# Shaping a minibinder against the toxin YoeB

The target is the toxin YoeB from Bacteroidota: MAKQIVWSARAHTDRKHILEYWANRNRSKTYSRKLNRLFNEAVQLVAIHPKIGKKTSKEHTRIKIVRDYFVIYEETESEIHILTIWNSHQDPENLEWEF

The starting design is a 91-residue minibinder: DDDDGGEEMSELDQRMAAIIFHLLLRLFGPKKMNQLVASLAKSGFHRQAKFFAEGIKQGNPSDAEVMAALKKHRVRNYDKLMRNLKEWIRQ

In silico complex, binder last:
Amino acid sequence: MAKQIVWSARAHTDRKHILEYWANRNRSKTYSRKLNRLFNEAVQLVAIHPKIGKKTSKEHTRIKIVRDYFVIYEETESEIHILTIWNSHQDPENLEWEF
Amino acid sequence: DDDDGGEEMSELDQRMAAIIFHLLLRLFGPKKMNQLVASLAKSGFHRQAKFFAEGIKQGNPSDAEVMAALKKHRVRNYDKLMRNLKEWIRQ
């Protein structure tokens, strides 16, 4: 059975900022909608196959690549927690940075 | 050794490379990051391997130190760097 997906407040904000960046840059929502669909598809795949992402040094924490974004997630017994979405090509002045 | 091209990365790409380095080091730690170094060297990306190895040895370099290491090791192709990182993460 697929695990339940839970988006952290940080990951929700990251996703919103990423989609707004592309909509504003392109003056069109076309790519933002495509990217949003790719995020949803990746998260649904992780819900079914939690170990598909690359294992990190943090217990139960993995990274799934979506285009130029690193989707960082944590697996629990019943849930997948989307912790953050990190952008490899985003203007850093438009996103908050935490390590 | 691989050739990343002539011009250095843009300032934005250098800043992003530094941020990505810190993210990866925080998430993977030096042990797994040394696995990335080995993978890059095995695949012939020696400049990138040396860049990551120096950063790991420095422990907690500043953004400026990471950007200086990109220049020192002539790592100049951000898209190739990101392609190699994504490939390693997908393993």

The site on YoeB centres on the hydrophobic strand residues I63, I65, F70, I72 and W86. Around them lie the K54 to K58 loop, the acidic D68, and a tail running from S88 to F99. The binder meets this surface mainly with helices 1 and 5. All structures and binding effects described here are computed, and none has been measured. Each mutant is built from and compared with the current lead, initially the starting design.

## I20A and K86R

Binder I20, in helix 1, rests against target W86. Binder K86, in helix 5, lies along target I65 and F70 and forms a salt bridge with D68. Replacing them with alanine and arginine is expected to help greatly, and this mutant becomes the current lead.

A20 still touches target W86, which binder M82 now reaches too. R86 keeps the lysine's contacts and also packs against target D68. Alanine may ease crowding while arginine covers the carboxylate better, but their contributions cannot be separated.

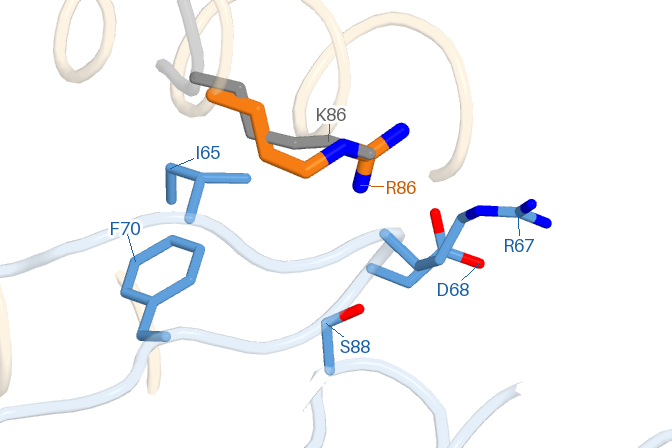
K86R, with the old side chain gray, the new one orange, and target residues including I65, D68 and F70 blue. These views use one predicted model apiece and draw its polar contacts as dashes; some don't hold up in repeat predictions, and the text doesn't count them.

## L23M and R86V

Binder L23, in helix 1, contacts target W86 and W97, while binder R86 spans target I65, D68 and F70. Methionine and valine here are expected to hurt badly.

M23 adds target F70, but V86 retains only F70, and binder I19 leaves target W86. Losing the salt bridge and the reach of a long side chain probably outweighs any gain.

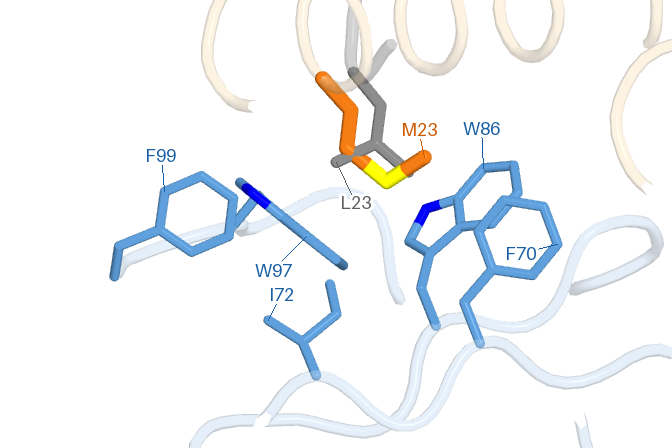
L23M among target F70, W86 and W97.

## F28L and R86K

Leucine replaces binder F28, a helix 1 residue touching target K54, T56 and I63, and binder R86, the partner of target D68, returns to lysine. The pair is expected to hurt considerably.

K86 preserves the salt bridge, whereas L28 reaches only target T56. Leucine may be too small for the ring's space, although the lysine could share the blame.

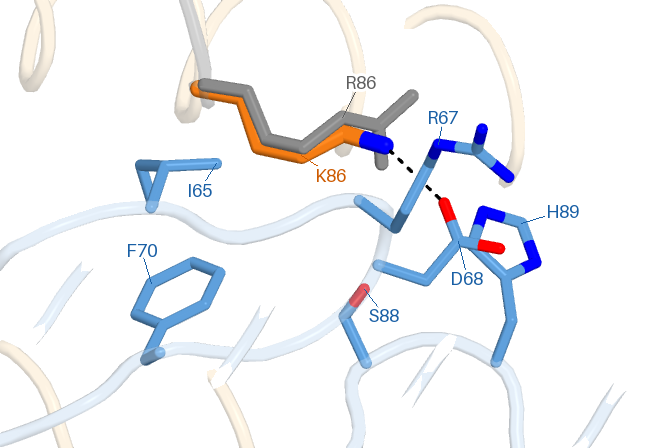
R86K beside target I65, D68 and F70.

## R15M and K32R

Binder R15, in helix 1, forms a salt bridge with target D91, and binder K32, in helix 2, hydrogen-bonds to the backbone of target K55. Changing them to methionine and arginine is expected to hurt a great deal.

M15 touches target P92 but cannot pair with an acid. R32 bonds to the backbone of target T56 and brings its positive charge near K55. Lost attraction and added repulsion plausibly both contribute.

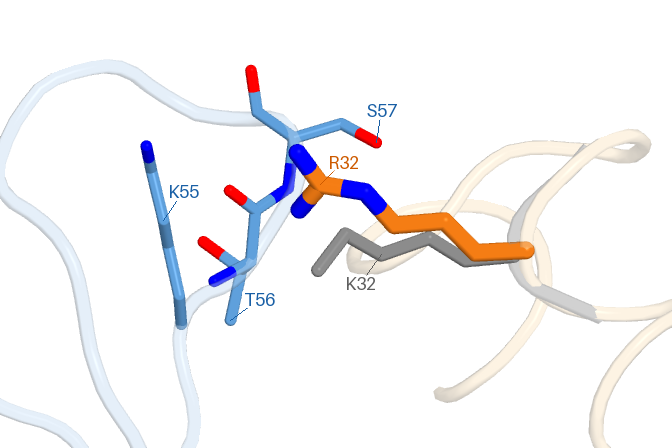
K32R next to target K55, T56 and S57.

## R26V and L27V

Valines replace two helix 1 neighbours. Binder R26 leans on target F99, and binder L27 contacts target T56, I63 and F99 while its backbone hydrogen-bonds to S57. This mutant is expected to hurt binding severely.

No reliable binding position emerges, so new contacts cannot be assigned. Short, beta-branched valine is a poor helix former and may disturb the segment that meets the target's loop.

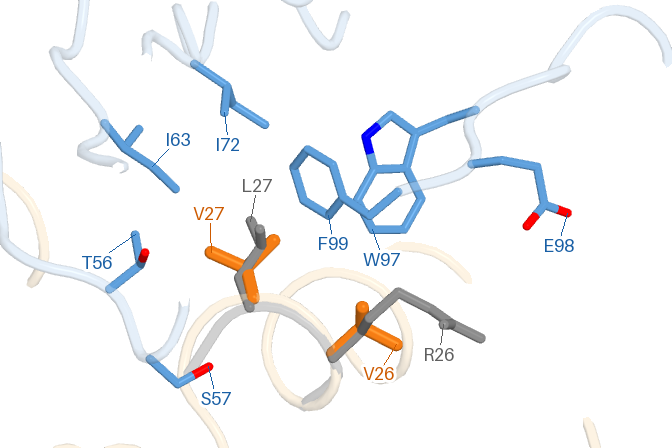
R26V and L27V near target T56, S57, I63 and F99.

## M82F and Q91M

Binder M82, in helix 5, sits against target F70, W86 and S88, while the binder's terminal Q91 only grazes target K54. Introducing phenylalanine and methionine is expected to hurt substantially.

The binder's placement becomes uncertain. A rigid ring may not fit where flexible methionine does, though an effect of Q91M cannot be excluded.

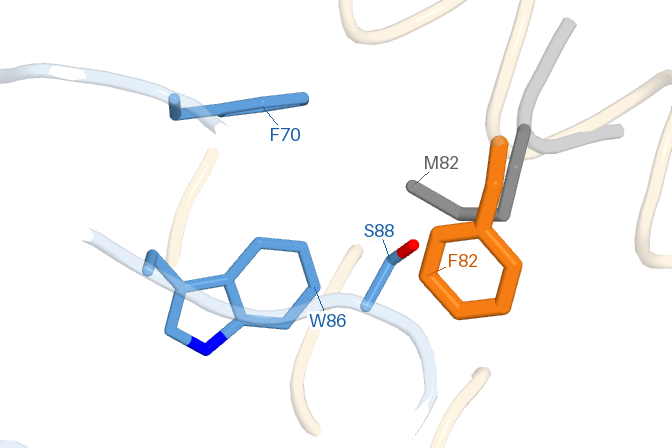
M82F overlaid on the current lead's pose, with target F70, W86 and S88.

## R15Q and L24F

In helix 1, glutamine replaces R15, the partner of target D91, and phenylalanine replaces L24, which just brushes target F70. Together they are expected to hurt greatly.

The complex cannot be modelled with confidence. Glutamine lacks the charge for a salt bridge, and the added ring might crowd its neighbours.

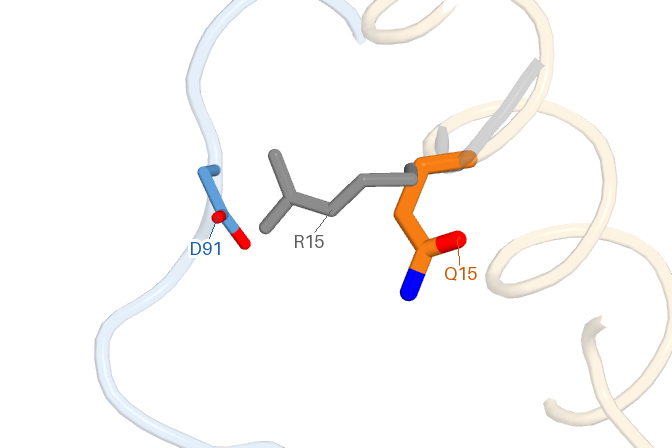
R15Q superimposed on the current lead's pose, beside target D91.

## R26I and M82L

Binder R26 contacts target F99, and binder M82 contacts target F70, W86 and S88. Isoleucine and leucine in their places are expected to hurt by a wide margin.

There is no dependable arrangement to inspect. Both new residues are hydrophobic, which suggests that length or flexibility matters at one or both positions.

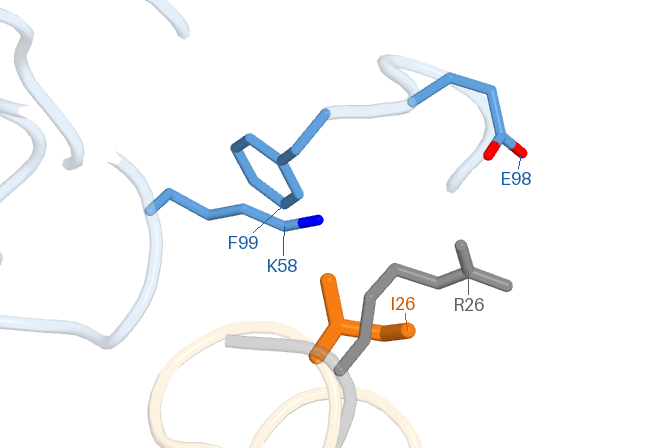
R26I laid over the current lead's pose, with target K58, E98 and F99.

## L27N and W88E

Binder L27 lies against target T56, I63 and F99. Binder W88, in helix 5, holds target K54 through packing and a backbone hydrogen bond. Exchanging them for asparagine and glutamate is expected to hurt badly.

The binding mode is left unresolved. Glutamate could in principle attract the target lysine, but that apparently cannot offset the nonpolar surface removed.

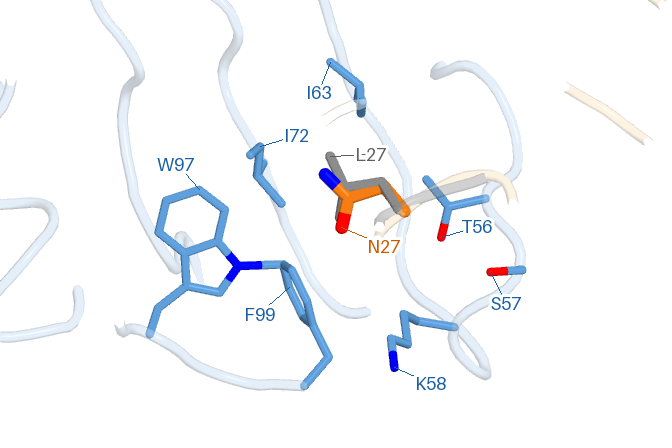
L27N placed on the current lead's pose, near target T56, I63 and F99.

## L23D and R26H

Aspartate replaces binder L23, next to target W86 and W97, and histidine replaces binder R26, next to target F99. The combination is expected to hurt severely.

The prediction settles on no clear complex. Burying a carboxylate among aromatic rings is costly and is a likely cause, and histidine also has less reach than arginine.

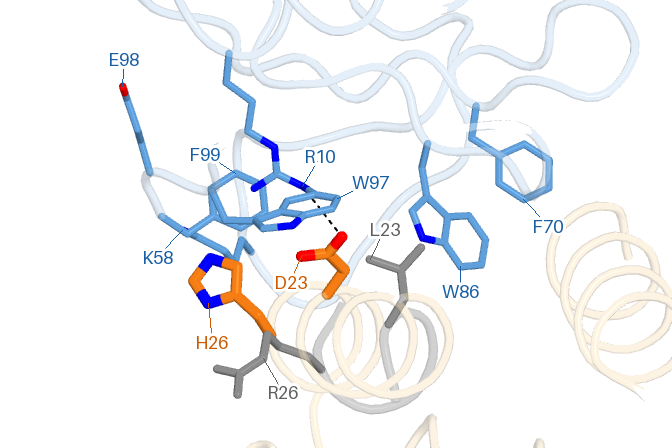
L23D and R26H with target W86, W97 and F99.

## F28S and R86D

Binder F28 covers target K54, T56 and I63, and binder R86 pairs with target D68. A switch to serine and aspartate is expected to hurt heavily.

With no trustworthy pose, the explanation rests on chemistry: serine probably leaves a gap, and aspartate would face another negative charge.

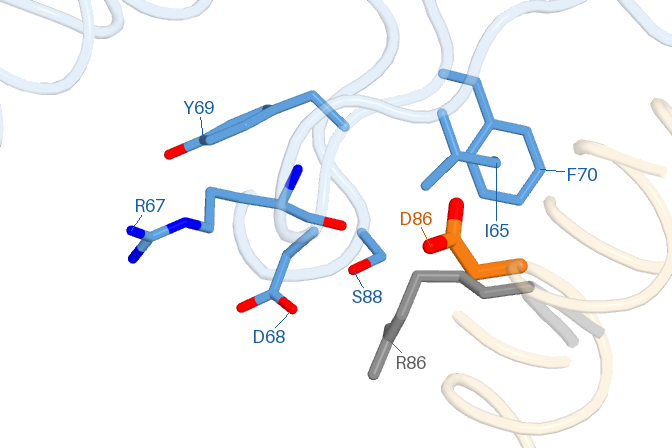
R86D mapped onto the current lead's pose, with target I65, D68 and F70.

## A20I and F28Q

Binder A20, against target W86, returns to isoleucine, and binder F28, against target K54, T56 and I63, becomes glutamine. These replacements are expected to hurt considerably.

Where the binder sits is unclear. Renewed crowding at position 20 and loss of the ring at position 28 are both plausible causes.

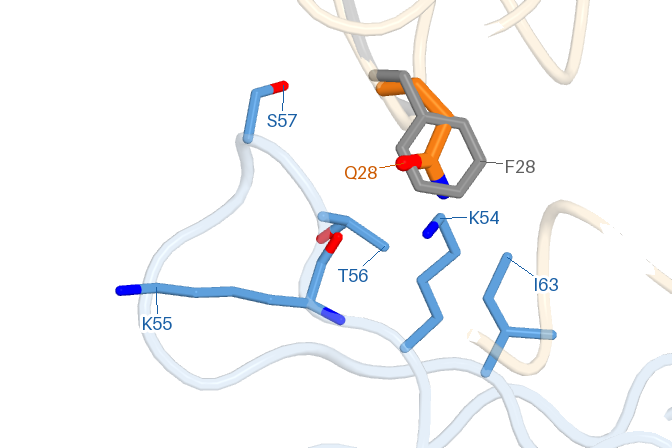
F28Q overlaid on the current lead's pose, near target K54, T56 and I63.

## L27T and F28L

Binder L27 and F28 both touch target T56 and I63. Shrinking them to threonine and leucine is expected to hurt greatly.

No well-defined interface results. Smaller side chains may leave the space between the target's loop and strand underfilled, consistent with the short reach of L28 seen earlier.

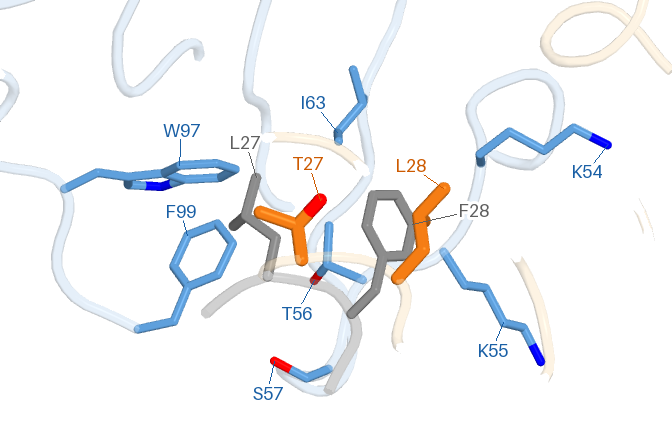
L27T and F28L beside target K54, T56, S57 and I63.

## L27F and F28M

The same binder residues over target T56 and I63 now become phenylalanine and methionine, moving the ring one position earlier. This rearrangement is expected to hurt substantially.

The binder cannot be placed reliably. Since the pair stays large and hydrophobic, this patch seems to depend on the shape of the side chains.

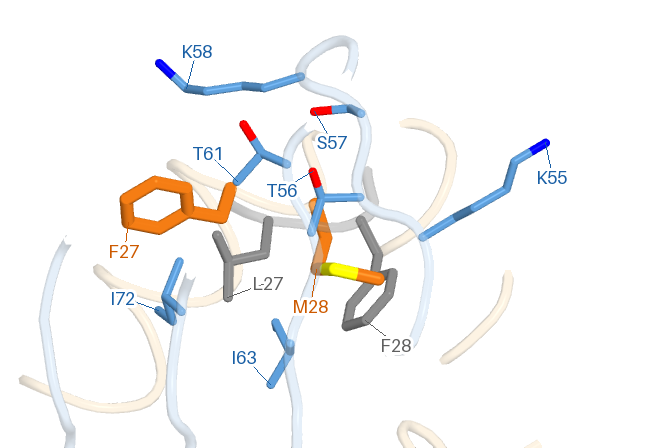
L27F and F28M among target T56, S57, I63 and I72.

## M16R and I19A

In helix 1, M16 touches target W86, S88, Q90, D91 and P92, while I19 touches target W86, P92 and L95. Arginine and alanine here are expected to help. This mutant becomes the current lead, retaining I20A and K86R.

R16 hydrogen-bonds to the backbone of target H89 and packs against H89 and P92. A19 keeps only target P92, and binder M82 leaves target W86. The new hydrogen bond and a positive charge near the target's acidic tail may outweigh the lost packing, but neither replacement is tested alone.

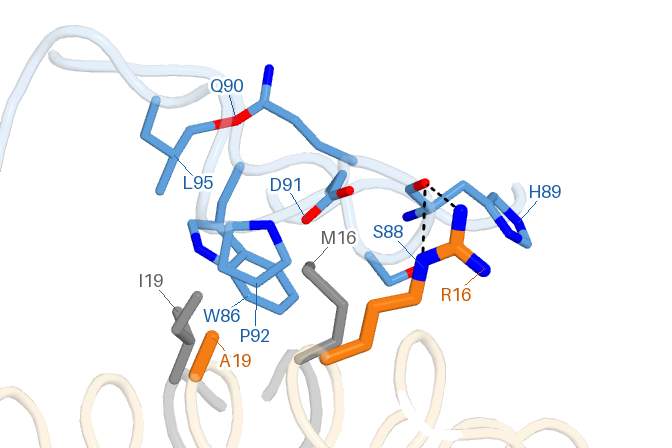
M16R and I19A with target W86, H89, D91 and P92.

## L24Y and M82N

Binder L24 skims target F70, and binder M82 rests on the same ring. Substituting tyrosine and asparagine is expected to hurt badly.

The binder shifts. Y24 packs against target F70, N82 scarcely reaches target H89, and binder R16 loses its hold on H89. Added bulk on one helix and lost nonpolar surface on the other may tilt the interface.

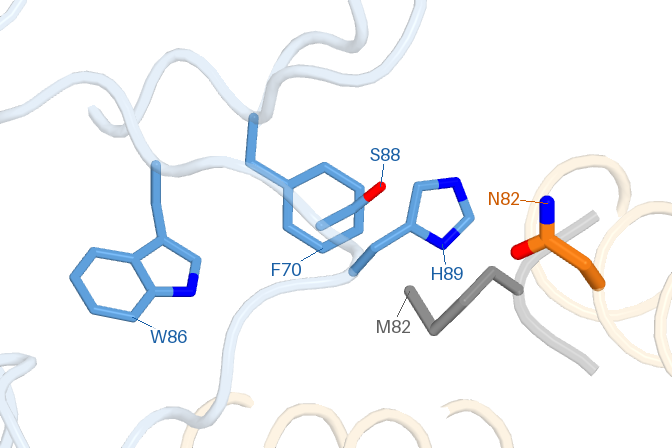
M82N near target F70, W86, S88 and H89.

## L23S and I89E

Binder L23 contacts target F70 and W86, and binder I89, in helix 5, nestles among target K54, I63, I65 and F70. Serine and glutamate at these positions are expected to hurt severely.

In a shifted pose, S23 hydrogen-bonds to target W86, while E89 forms a salt bridge with target K64 and bonds to the backbone of I65. Binder R16 loses its hydrogen bond to target H89. The new polar contacts probably cannot repay the loss of hydrophobic burial.

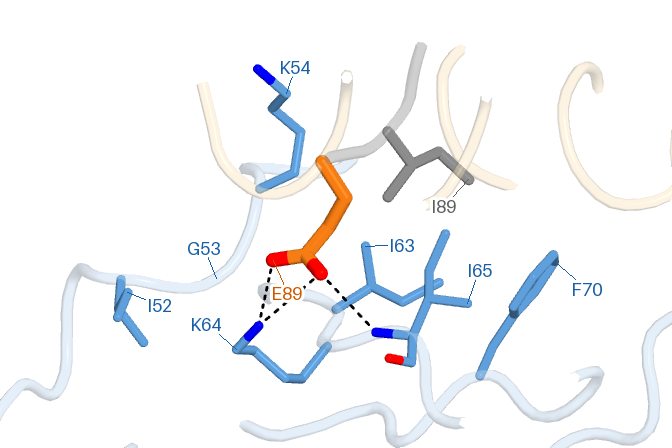
I89E beside target K54, I63, K64, I65 and F70.

## R15N and W88D

In the current lead, R15 forms salt bridges with target D91 and E93 and touches P92, while W88 holds target K54. Replacing them with asparagine and aspartate is expected to hurt a great deal.

N15 retains only target P92, and D88 makes just a glancing contact with target K54. Weakened anchoring at both edges of the site is the likely reason.

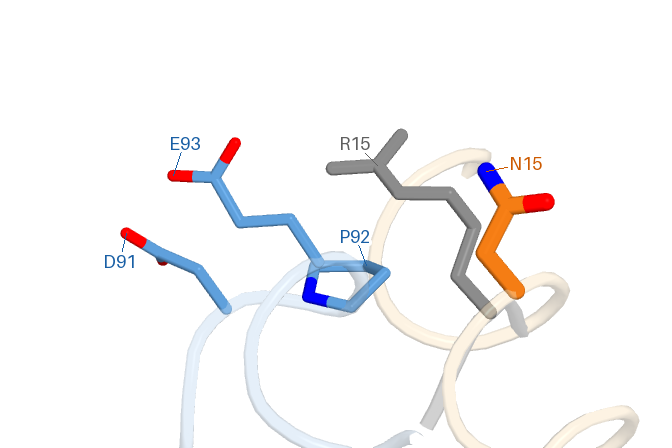
R15N with target D91, P92 and E93.

## R15H and I89Y

Histidine replaces binder R15, opposite target D91 and E93, and tyrosine replaces binder I89, among target K54, I63, I65 and F70. The two are expected to hurt heavily.

The modelled complex is too uncertain to show contacts. Histidine is shorter than arginine and mostly neutral, so the salt bridges probably suffer, and tyrosine may overfill the isoleucine's space.

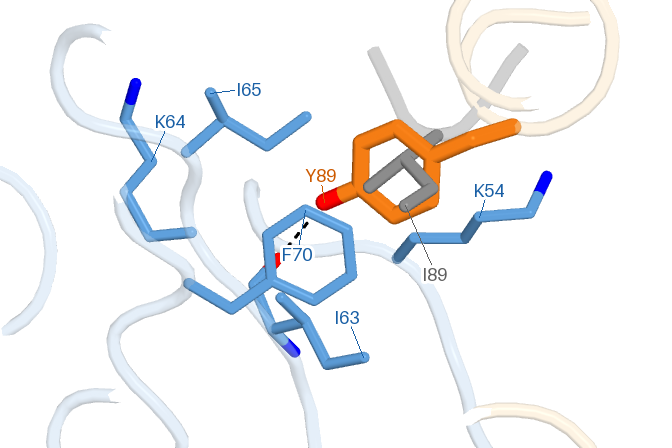
I89Y among target K54, I63, I65 and F70.

## The design with M16R, I19A, I20A and K86R

The best design in the series is: DDDDGGEEMSELDQRRAAAAFHLLLRLFGPKKMNQLVASLAKSGFHRQAKFFAEGIKQGNPSDAEVMAALKKHRVRNYDKLMRNLREWIRQ

Relative to the start, its four replacements together are expected to help binding greatly, and its interface is predicted with confidence.

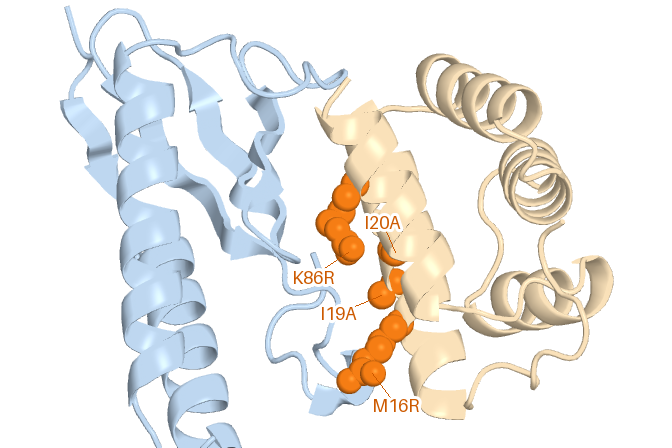
The whole final complex, with the target pale blue, the binder pale orange, and side chains that differ from the start as orange spheres.

## What YoeB wants from a binder

The predictions favor a closely fitted hydrophobic centre. Binder L23 and M82 meet the target's aromatic F70 and W86 patch, binder L27 and F28 cover target T56 and I63, and binder I89 sits against target I63, I65 and F70. Binder W88 adds a ring against target K54, and the backbones of L27 and W88 hydrogen-bond to that same target loop.

At the rim, they favor long, positive side chains: binder R15 for target D91 and E93, binder R86 for target D68, binder R16 for the backbone of target H89, and binder R26 along target F99. Alanines at binder positions 19 and 20 accompany these in the best design.

They disfavor polar or acidic residues in the centre, changes of shape at binder positions 27, 28 and 82, and loss of positive charge at binder positions 15 and 86. Because every mutant carries two replacements, these preferences are firmer for the combinations than for any single residue.